A binder for this bacterial DUF5678 domain-containing protein faces a mixed chemical problem. Helices, strands and loops put oily side chains next to charged ones, and an antibody has to cover the first kind without stranding the second away from water. All structures and outcomes here are model predictions, and none has been tested in the lab.

The target: MSPHELIERAEETYRGVYQGALKDELERTAWGKFLIINVDTGEHLLADTRAEALRQFRARFPYAPSYVLRVGVLPVVA

The starting antibody Fv: VH: QVQLVQSGAEVKKPGASVKVSCKVSGYDADDYSTHWVRQAPGKGLEWMGGFQNFNGDKIYAQKFQGRVTMTEDTSTDTAYMELSSLRSEDTAVYYCATAPLNQIYGAILNPWGQGTLVTVSS VL: QSVVTQPPSVSAAPGQKVTISCSGSSSNKGIRGVSWYQQLPGTAPKLLIYDISKRPSGIPDRFSGSKSGTSATLGITGLQTGDEADYYCGTYDDNSFERVFGGGTKLTVL

The predicted pose of the binder on its target:
Amino acid sequence: MSPHELIERAEETYRGVYQGALKDELERTAWGKFLIINVDTGEHLLADTRAEALRQFRARFPYAPSYVLRVGVLPVVA
Amino acid sequence: QVQLVQSGAEVKKPGASVKVSCKVSGYDADDYSTHWVRQAPGKGLEWMGGFQNFNGDKIYAQKFQGRVTMTEDTSTDTAYMELSSLRSEDTAVYYCATAPLNQIYGAILNPWGQGTLVTVSS
Amino acid sequence: QSVVTQPPSVSAAPGQKVTISCSGSSSNKGIRGVSWYQQLPGTAPKLLIYDISKRPSGIPDRFSGSKSGTSATLGITGLQTGDEADYYCGTYDDNSFERVFGGGTKLTVL
């Protein structure tokens, strides 16, 4: 899979998992936690820190591409 | 306010290694990733590597693979870049910069450290 | 490698407009997440534009960004002598996942 195709799939998976119905629930119940998403399957995990999210993800999905974000925290560019 | 403060200038001989530090203050350590960019005298910017939201790993630019190591010490909010087997062509200003975690494409680098001049000469 | 290309220099008089292009190669399927950086002489780069057209807080609206096809454009209106700097675009290389910069554009205000 080319890097371009992987970026497109990650974007679609992010929209389907986070920006769908799950976003409002997560922002209400898990604000500030780390969400890490399996780009291939849409499966996801929550953890209290970025390092823990990555560690748990690699243990469960050792070869899958991942995308990590923090629930409710917007990009810091303003 | 967010600040990135880098270690001071270094003079090295060919074949040596250099380790540059970048202390980040004013951020929650879990909200950013550190990237390294260098600039040779009179030349443009060259990305060396950093943490990416895709795959959750440190990615090194292919040009530096095998010679560069990037580490972070979260207890001190300090990132490090070590470049080994130095050559005269590695003479450059080395910048650290941060990328926000919640970006899909990872193209945003803000803010930047002040830069660290590394001079490699015989 | 020429993933993205910028003109090496541009110039204009104070008060005028300039544009600086950041063009992907014909083999690149698109430019994603384009950011623009200003580097004043002797200083670190400073973010001007992110996500193609968005301005961080503190960047005046006379700096703008846009995209068409495989090219992104930085626009600067009301040109001031303090705008003399090198300008870089930054993006992903669609073939390698590496962040890449254009070669830089030197802006001279005459």
């Amino acid at each position: 899979m080319s890097p371009h195709e992987l970026i497109e799939r990650a974007e679609e998976t992010y929209r389907g998992v986070y920006q769908g119905a799950l976003k409002d629930e997560l922002e209400r119940t898990a604000w500030g936690k780390f969400l890490i998403i399996n780009v291939d399957t849409g499966e996801h995990l929550l953890a209290d820190t970025r390092a823990e999210a990555l560690r748990q993800f690699r243990a469960r999905f050792p070869y899958a591409p991942s995308y990590v974000l923090r629930v409710g925290v917007l990009p810091v560019v303003a | 306010q967010v600040q990135l403060v880098q270690s001071g200038a270094e003079v090295k001989k060919p074949g040596a290694s250099v380790k540059v530090s970048c202390k980040v203050s004013g951020y929650d350590a879990d909200d950013y990733s550190t990237h390294w960019v260098r600039q040779a005298p009179g030349k443009g910017l060259e990305w060396m590597g950093g943490f990416q939201n895709f795959n959750g790993d440190k990615i090194y630019a292919q040009k530096f693979q095998g010679r560069v190591t990037m580490t972070e010490d979260t207890s001190t909010d300090t990132a490090y870049m070590e470049l080994s087997s130095l050559r005269s062509e590695d003479t450059a200003v080395y910048y650290c910069a941060t990328a926000p975690l919640n970006q899909i494409y990872g193209a945003i680098l803000n803010p930047w450290g002040q830069g660290t001049l590394v001079t490699v000469s015989s | 490698q020429s993933v993205v290309t910028q003109p090496p220099s541009v110039s204009a008089a104070p008060g005028q407009k300039v544009t600086i292009s950041c063009s992907g190669s014909s083999s690149n399927k698109g430019i994603r997440g384009v950011s623009w950086y200003q580097q004043l002489p002797g200083t670190a780069p400073k973010l001007l534009i992110y996500d193609i057209s968005k301005r961080p807080s503190g960047i005046p609206d006379r700096f703008s960004g846009s995209k068409s096809g495989t090219s992104a454009t930085l626009g600067i209106t009301g040109l001031q002598t303090g705008d003399e700097a090198d300008y870089y675009c930054g993006t992903y290389d669609d073939n390698s996942f590496e962040r890449v910069f254009g070669g830089g554009t030197k802006l001279t205000v005459l």

Residues are numbered sequentially along each chain, with VH or VL marking the antibody's. Each candidate is built on the best design so far, the template, and compared with it. The first template has no reliable docked position, so its residues have no assignable contacts.

## Candidate 1: four loops

VH Y27N/D57N and VL P56R/F97L remove two aromatic rings, neutralize an acid and add an arginine. What is the expected affinity change?

Result: A predicted decrease. The candidate finds no dependable pose either, leaving the cause open.

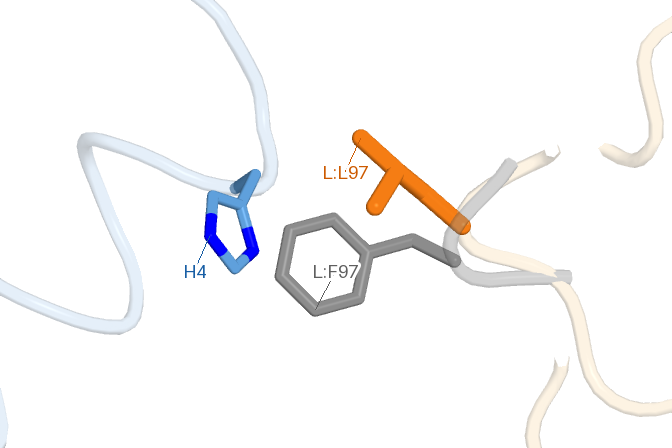
VL F97L near target H4, with the old binder overlaid on the new pose (old side chain gray, new orange, target blue). Dashes in these pictures mark polar contacts in a single prediction; some don't hold up in repeat predictions, and the text doesn't count them.

## Candidate 2: small steps

VH D28E lengthens an acid in CDR-H1, and VL S96N trades a hydroxyl for an amide in CDR-L3. Does the variant gain or lose affinity?

Result: Neither; predicted affinity is conserved. Both mutations keep much of the original chemistry, perhaps why so little changes.

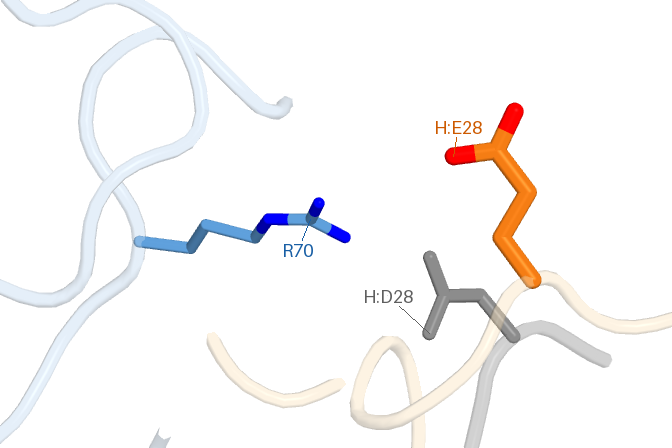
VH D28E beside target R70.

## Candidate 3: polar groups

VH Y32F/N55D/N102G drop a hydroxyl, add an acid and delete a side chain, while VL D94N removes a charge. Tighter or looser binding?

Result: Looser, by prediction. With docking unresolved, no single mutation can be blamed.

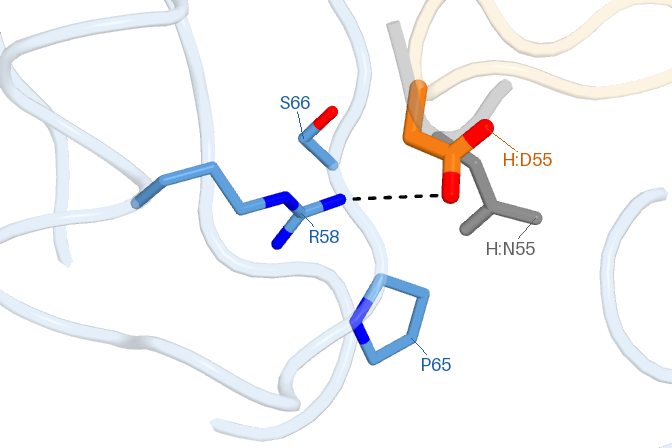
VH N55D with target R58, P65 and S66.

## Candidate 4: two heavy-chain loops

VH Y27H/I108T put smaller, more polar residues in CDR-H1 and CDR-H3. Would they help or hurt?

Result: Hurt, the model says. Losing hydrophobic surface could matter, but there are no trustworthy contacts to check.

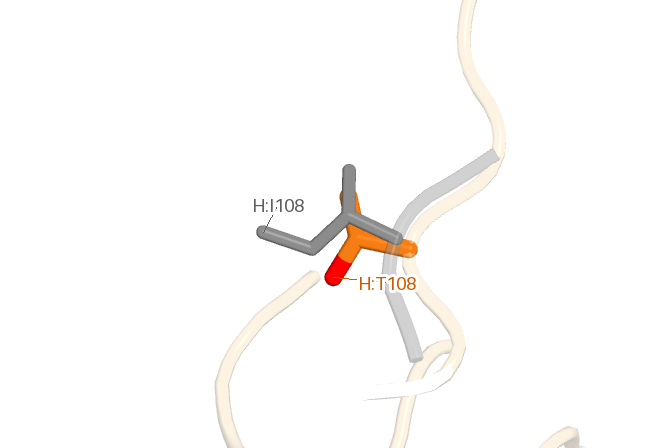
VH I108T, old binder overlaid on the new pose, with no target residue close enough to draw.

## Candidate 5: moving a charge

VH D30N/N53D/I104L shift an acid from CDR-H1 to CDR-H2 and rebranch a CDR-H3 side chain; VL S96P stiffens CDR-L3. Is binding gained or reduced?

Result: Neither; predicted binding is about unchanged, and the pose remains uncertain.

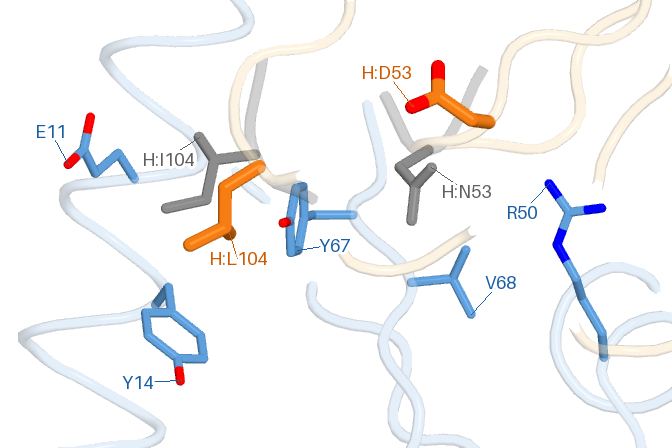
VH I104L/N53D among target E11, Y14, R50, Y67 and V68.

## Candidate 6: two arginines

VH Y105R and VL N95R add a positive charge to each chain's third loop. How do they rate for binding?

Result: Neutral, most likely. Extra positive charge here does not settle the modelled complex.

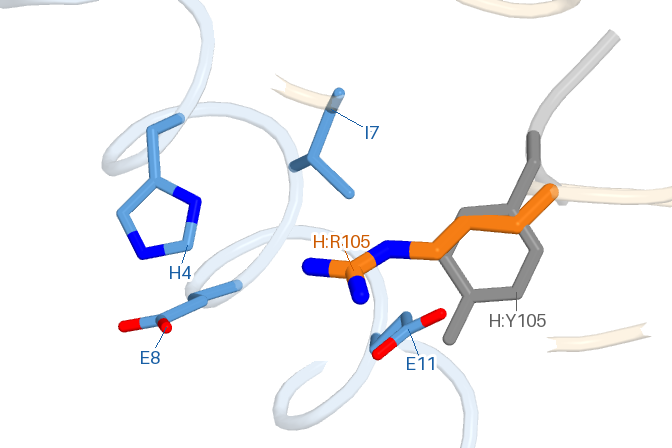
VH Y105R with target H4, I7, E8 and E11.

## Candidate 7: basic side chains

VH N53R/D57R/N102H bring two arginines to CDR-H2 and a histidine to CDR-H3, and VL D94E extends an acid. What affinity change is expected?

Result: A computed decrease. CDR-H2 may dislike so much positive charge, though no firm pose backs that guess.

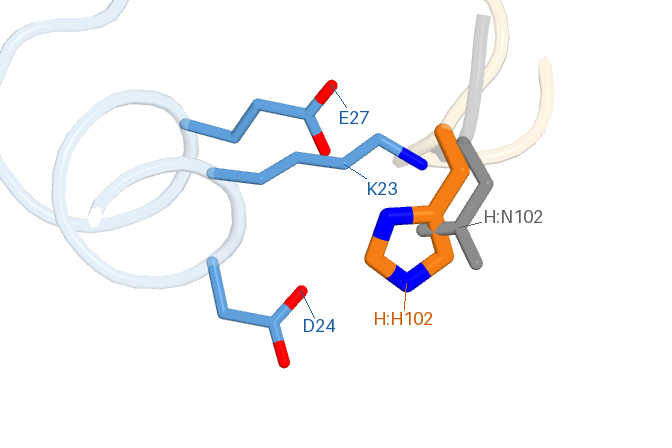
VH N102H near target K23, D24 and E27, old binder overlaid on the new pose.

## Candidate 8: relocating an arginine

VH I108R puts arginine into CDR-H3 as VL R32N takes one from CDR-L1. Is affinity gained or lost?

Result: It is predicted to be lost. Net charge is constant, so placement or shape probably matters; the docking is too vague to say more.

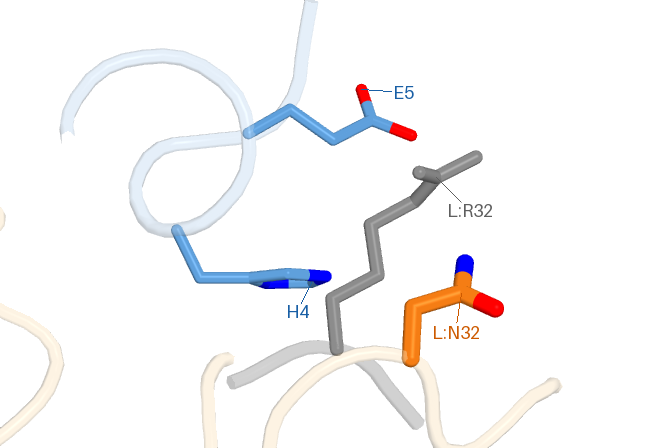
VL R32N near target H4 and E5, old binder overlaid on the new pose.

## Candidate 9: backbone and rings

VH N53P/F54L/N102G restrict CDR-H2, remove its ring at 54 and loosen CDR-H3. VL F97W enlarges another ring. Tighter or looser?

Result: Neither, really, in the model. An antibody without a settled pose may have little to lose at these positions.

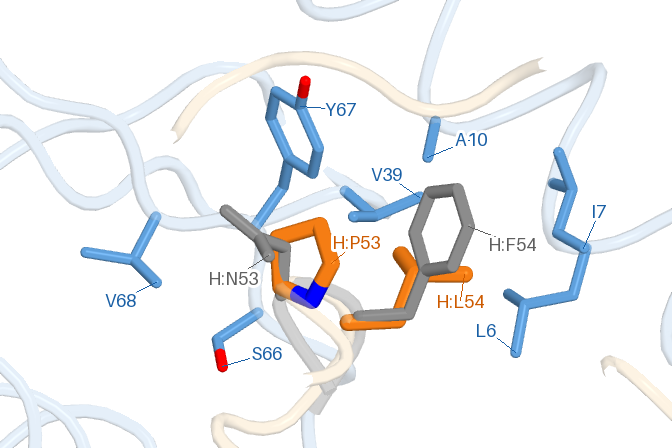
VH F54L/N53P with target L6, I7, A10 and S66 through V68.

## Candidate 10: the start of CDR-H3

VH Y27W/P100D/L101I enlarge a CDR-H1 ring and rework two CDR-H3 neighbors, alongside VL S57N in CDR-L2. Help or hurt?

Result: Neither, by prediction, although contacts can now be read. VH I101 rests against target R50 and VH D100 grazes target L74, an unpromising partner for an acid. VH W27 and VL N57 make no lasting contact.

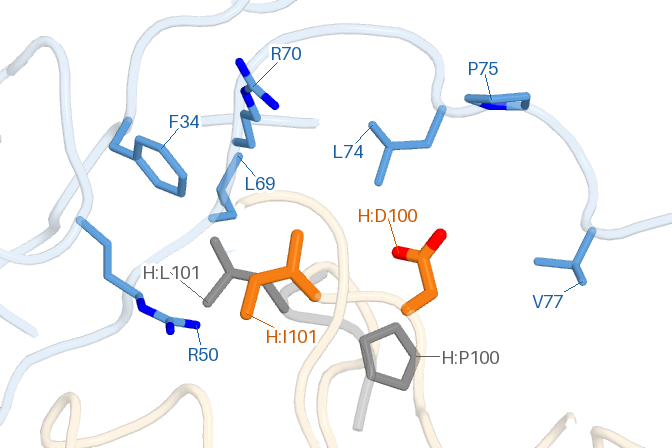
VH L101I/P100D with target residues including R50, L74, P75 and V77.

## Candidate 11: the light chain

VL R32K exchanges one base for another, and framework mutation VL Y50F removes a hydroxyl. Is binding gained or reduced?

Result: Neither; it is predicted to hold steady. VL K32 forms salt bridges with target E8 and E11, and VL F50 lies against target V77. The pairings are sensible, but exposed salt bridges often barely repay the water they displace.

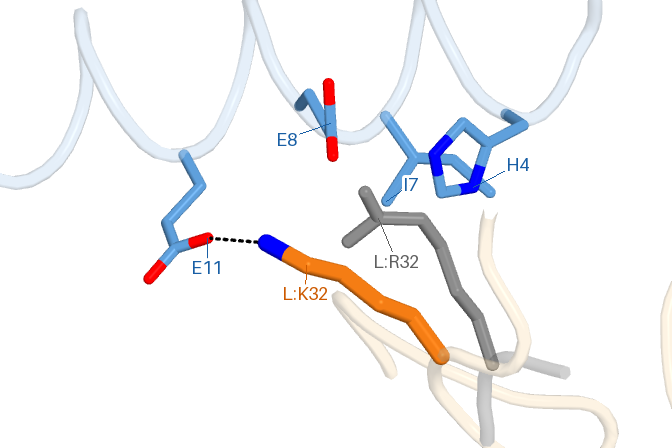
VL R32K with target H4, I7, E8 and E11.

## Candidate 12: an acid out, an acid in

VH D30Y replaces a CDR-H1 acid with a ring, while VL N95D adds an acid to CDR-L3. How does the pair rate?

Result: Harmful to predicted binding, most likely. No reliable pose explains why.

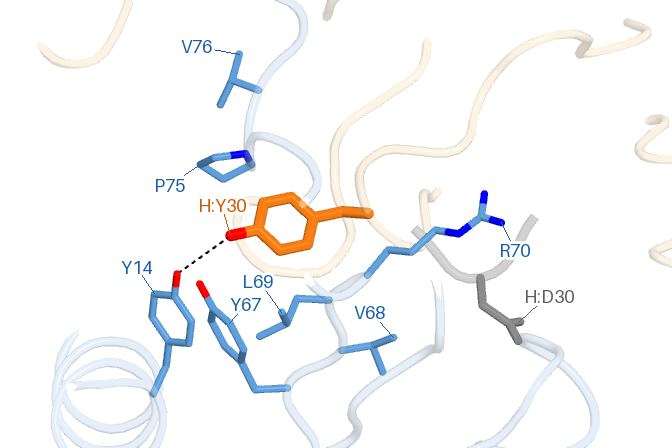
VH D30Y near target Y14, Y67, R70 and P75, old binder overlaid on the new pose.

## Candidate 13: leucines and tryptophan

VH D28E/N53L/P100L and VL S96W lengthen an acid and put sizeable hydrophobes in three loops. What should happen to affinity?

Result: A modelled decrease, with docking again unclear. Added grease alone is apparently not enough.

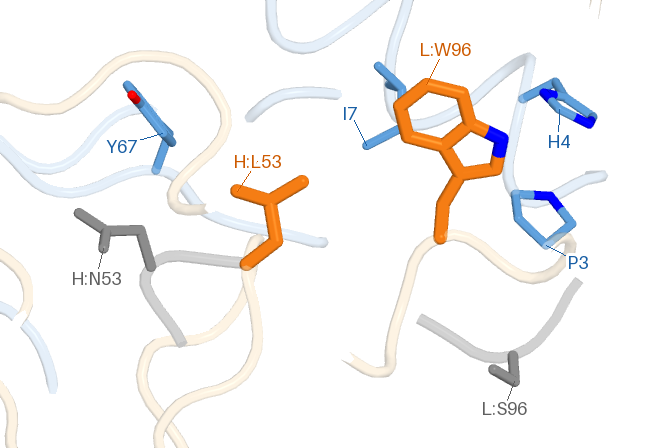
VH N53L and VL S96W with target P3, H4, I7 and Y67.

## Candidate 14: leucines and lysine

VH D31L/N55L/Y105K turn polar residues in CDR-H1 and CDR-H2 into leucines and put lysine in CDR-H3. VL I31L reshapes a CDR-L1 side chain. Does the variant gain or lose affinity?

Result: It gains a great deal of predicted affinity and becomes the template, carrying all four mutations forward.

VH L31 nestles against target R70, V73 and P75. VH L55 meets target L6, and its backbone hydrogen-bonds to that of target S66. VH K105 leans on target E11, with a backbone hydrogen bond too, while VL L31 has no consistent partner.

The two VH leucines plausibly anchor the antibody on separate oily patches, where an acid or amide would give up water for little return. Because the mutations arrive together, none can claim the credit alone.

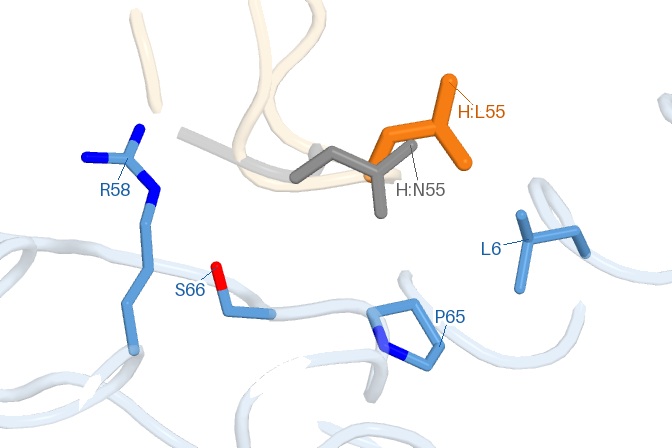
VH N55L with target L6, R58, P65 and S66.

## Candidate 15: the second loops

VH N53D changes an amide that hydrogen-bonds to the backbone of target V68. VL P56A trims a proline resting on target V77. Tighter or looser?

Result: Tighter, by prediction, and both mutations join the template.

The new residues only brush the target, VH D53 at R50 and VL A56 at A78, but their surroundings shift. VH S33 gains a hydrogen bond to target R50. VH F54 reaches target A10 and takes over the S66 backbone bond from VH L55. Meanwhile VH N102 leaves target P75, and VH I104 leaves target Y67.

An acid near target R50 may help the loops reseat. Yet VH N53D was also in neutral candidate 5, so any benefit may depend on an established pose, or come from VL P56A.

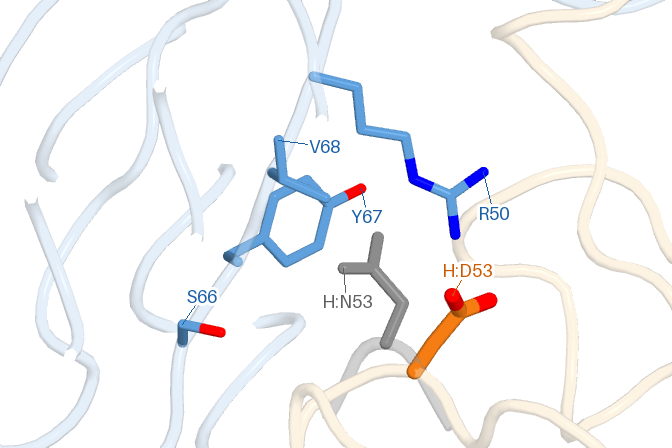
VH N53D with target R50, S66, Y67 and V68.

## Candidate 16: glycine and arginine

VH G56L adds a side chain where the backbone hydrogen-bonds to target R58. VL R32F replaces an arginine that lies against target H4 and hydrogen-bonds to it. Help or hurt?

Result: Hurt, in the prediction. VH L56 keeps its backbone bond and touches target L54, F57, R58 and S66. VL F32 contacts target H4 and I7 but cannot make arginine's hydrogen bond. VH D53 picks up a backbone hydrogen bond with target S66, while VH S33 loses its bond to target R50.

The extra packing may not repay the lost polar bonds, and leucine could strain a turn suited to glycine.

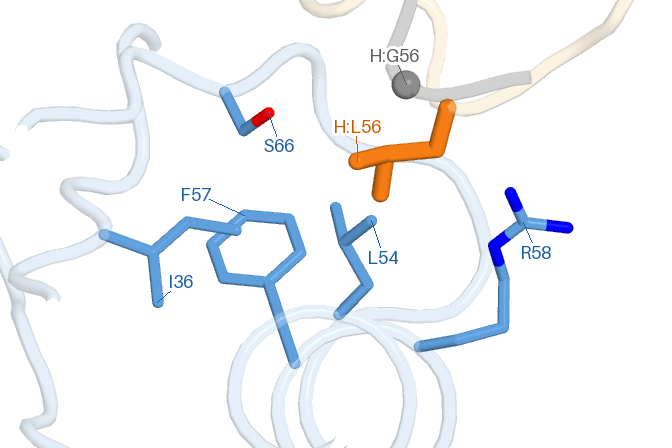
VH G56L among target I36, L54, F57, R58 and S66.

## Candidate 17: tyrosine and methionine

VH D30Y alters an acid lying against target F34, and VH I108M lengthens a residue that just grazes target V77. Is binding gained or reduced?

Result: Sharply reduced, the model predicts. VH Y30 stays on target F34, VH M108 meets target A78, and VH E72 forms a salt bridge with target R50. But three contacts vanish: VH Y32 with target P75, VH S33 with target R50, and VH F54 with target Y67.

The replacements may nudge the heavy chain out of its seat. Every candidate with VH D30Y or a mutation at VH I108 has fared worse, though neither change was tried alone.

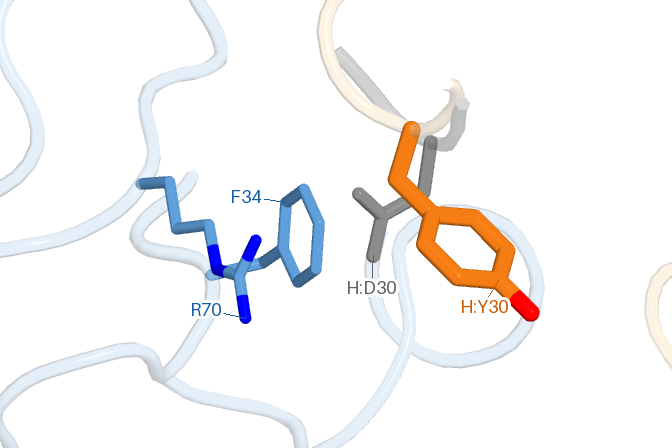
VH D30Y beside target F34 and R70.

## What the target wants

The best design is candidate 15, with VH D31L/N53D/N55L/Y105K and VL I31L/P56A. It docks confidently and is predicted to bind far better than the start.

Its sequence: VH: QVQLVQSGAEVKKPGASVKVSCKVSGYDADLYSTHWVRQAPGKGLEWMGGFQDFLGDKIYAQKFQGRVTMTEDTSTDTAYMELSSLRSEDTAVYYCATAPLNQIKGAILNPWGQGTLVTVSS VL: QSVVTQPPSVSAAPGQKVTISCSGSSSNKGLRGVSWYQQLPGTAPKLLIYDISKRASGIPDRFSGSKSGTSATLGITGLQTGDEADYYCGTYDDNSFERVFGGGTKLTVL

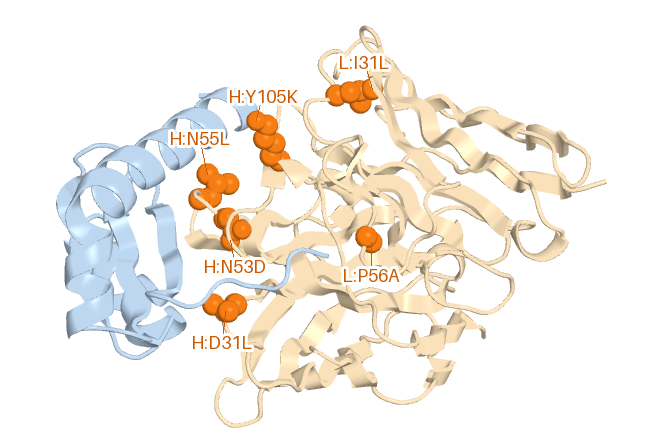
The final complex, target pale blue and binder pale orange, with side chains changed from the start as orange spheres.

The predictions favor hydrophobic cover on two patches. On one, VH L31 spans target F34, R70, V73, L74 and P75, while VH Y32 and P100 and VL Y50 share the tail from target P75 to A78. On the other, the ring of VH F54 covers target L6, I7, A10 and Y67. VH L55, I104 and K105 and VL Y92 and F97 add packing along that first helix.

Polar groups tie these patches together. Target R50 hydrogen-bonds with VH S33 and the VH Y32 backbone, with VH F51 and L101 packed against it and acidic VH D53 nearby. The target's backbone bonds to VH F54 at S66, VH N102 at V68 and VH Y32 at V76. Target R58 meets the backbone of VH G56, and target H4 pairs with VL R32, where a basic side chain looks safest.

With the caveat that mutations always came in groups, the predictions argue against tyrosine at VH 30, bulk at VH 56, replacing VH I108, and trading away VL R32's charge. They favor well-placed hydrophobes that preserve the hydrogen bonds around target R50 over simply adding contact.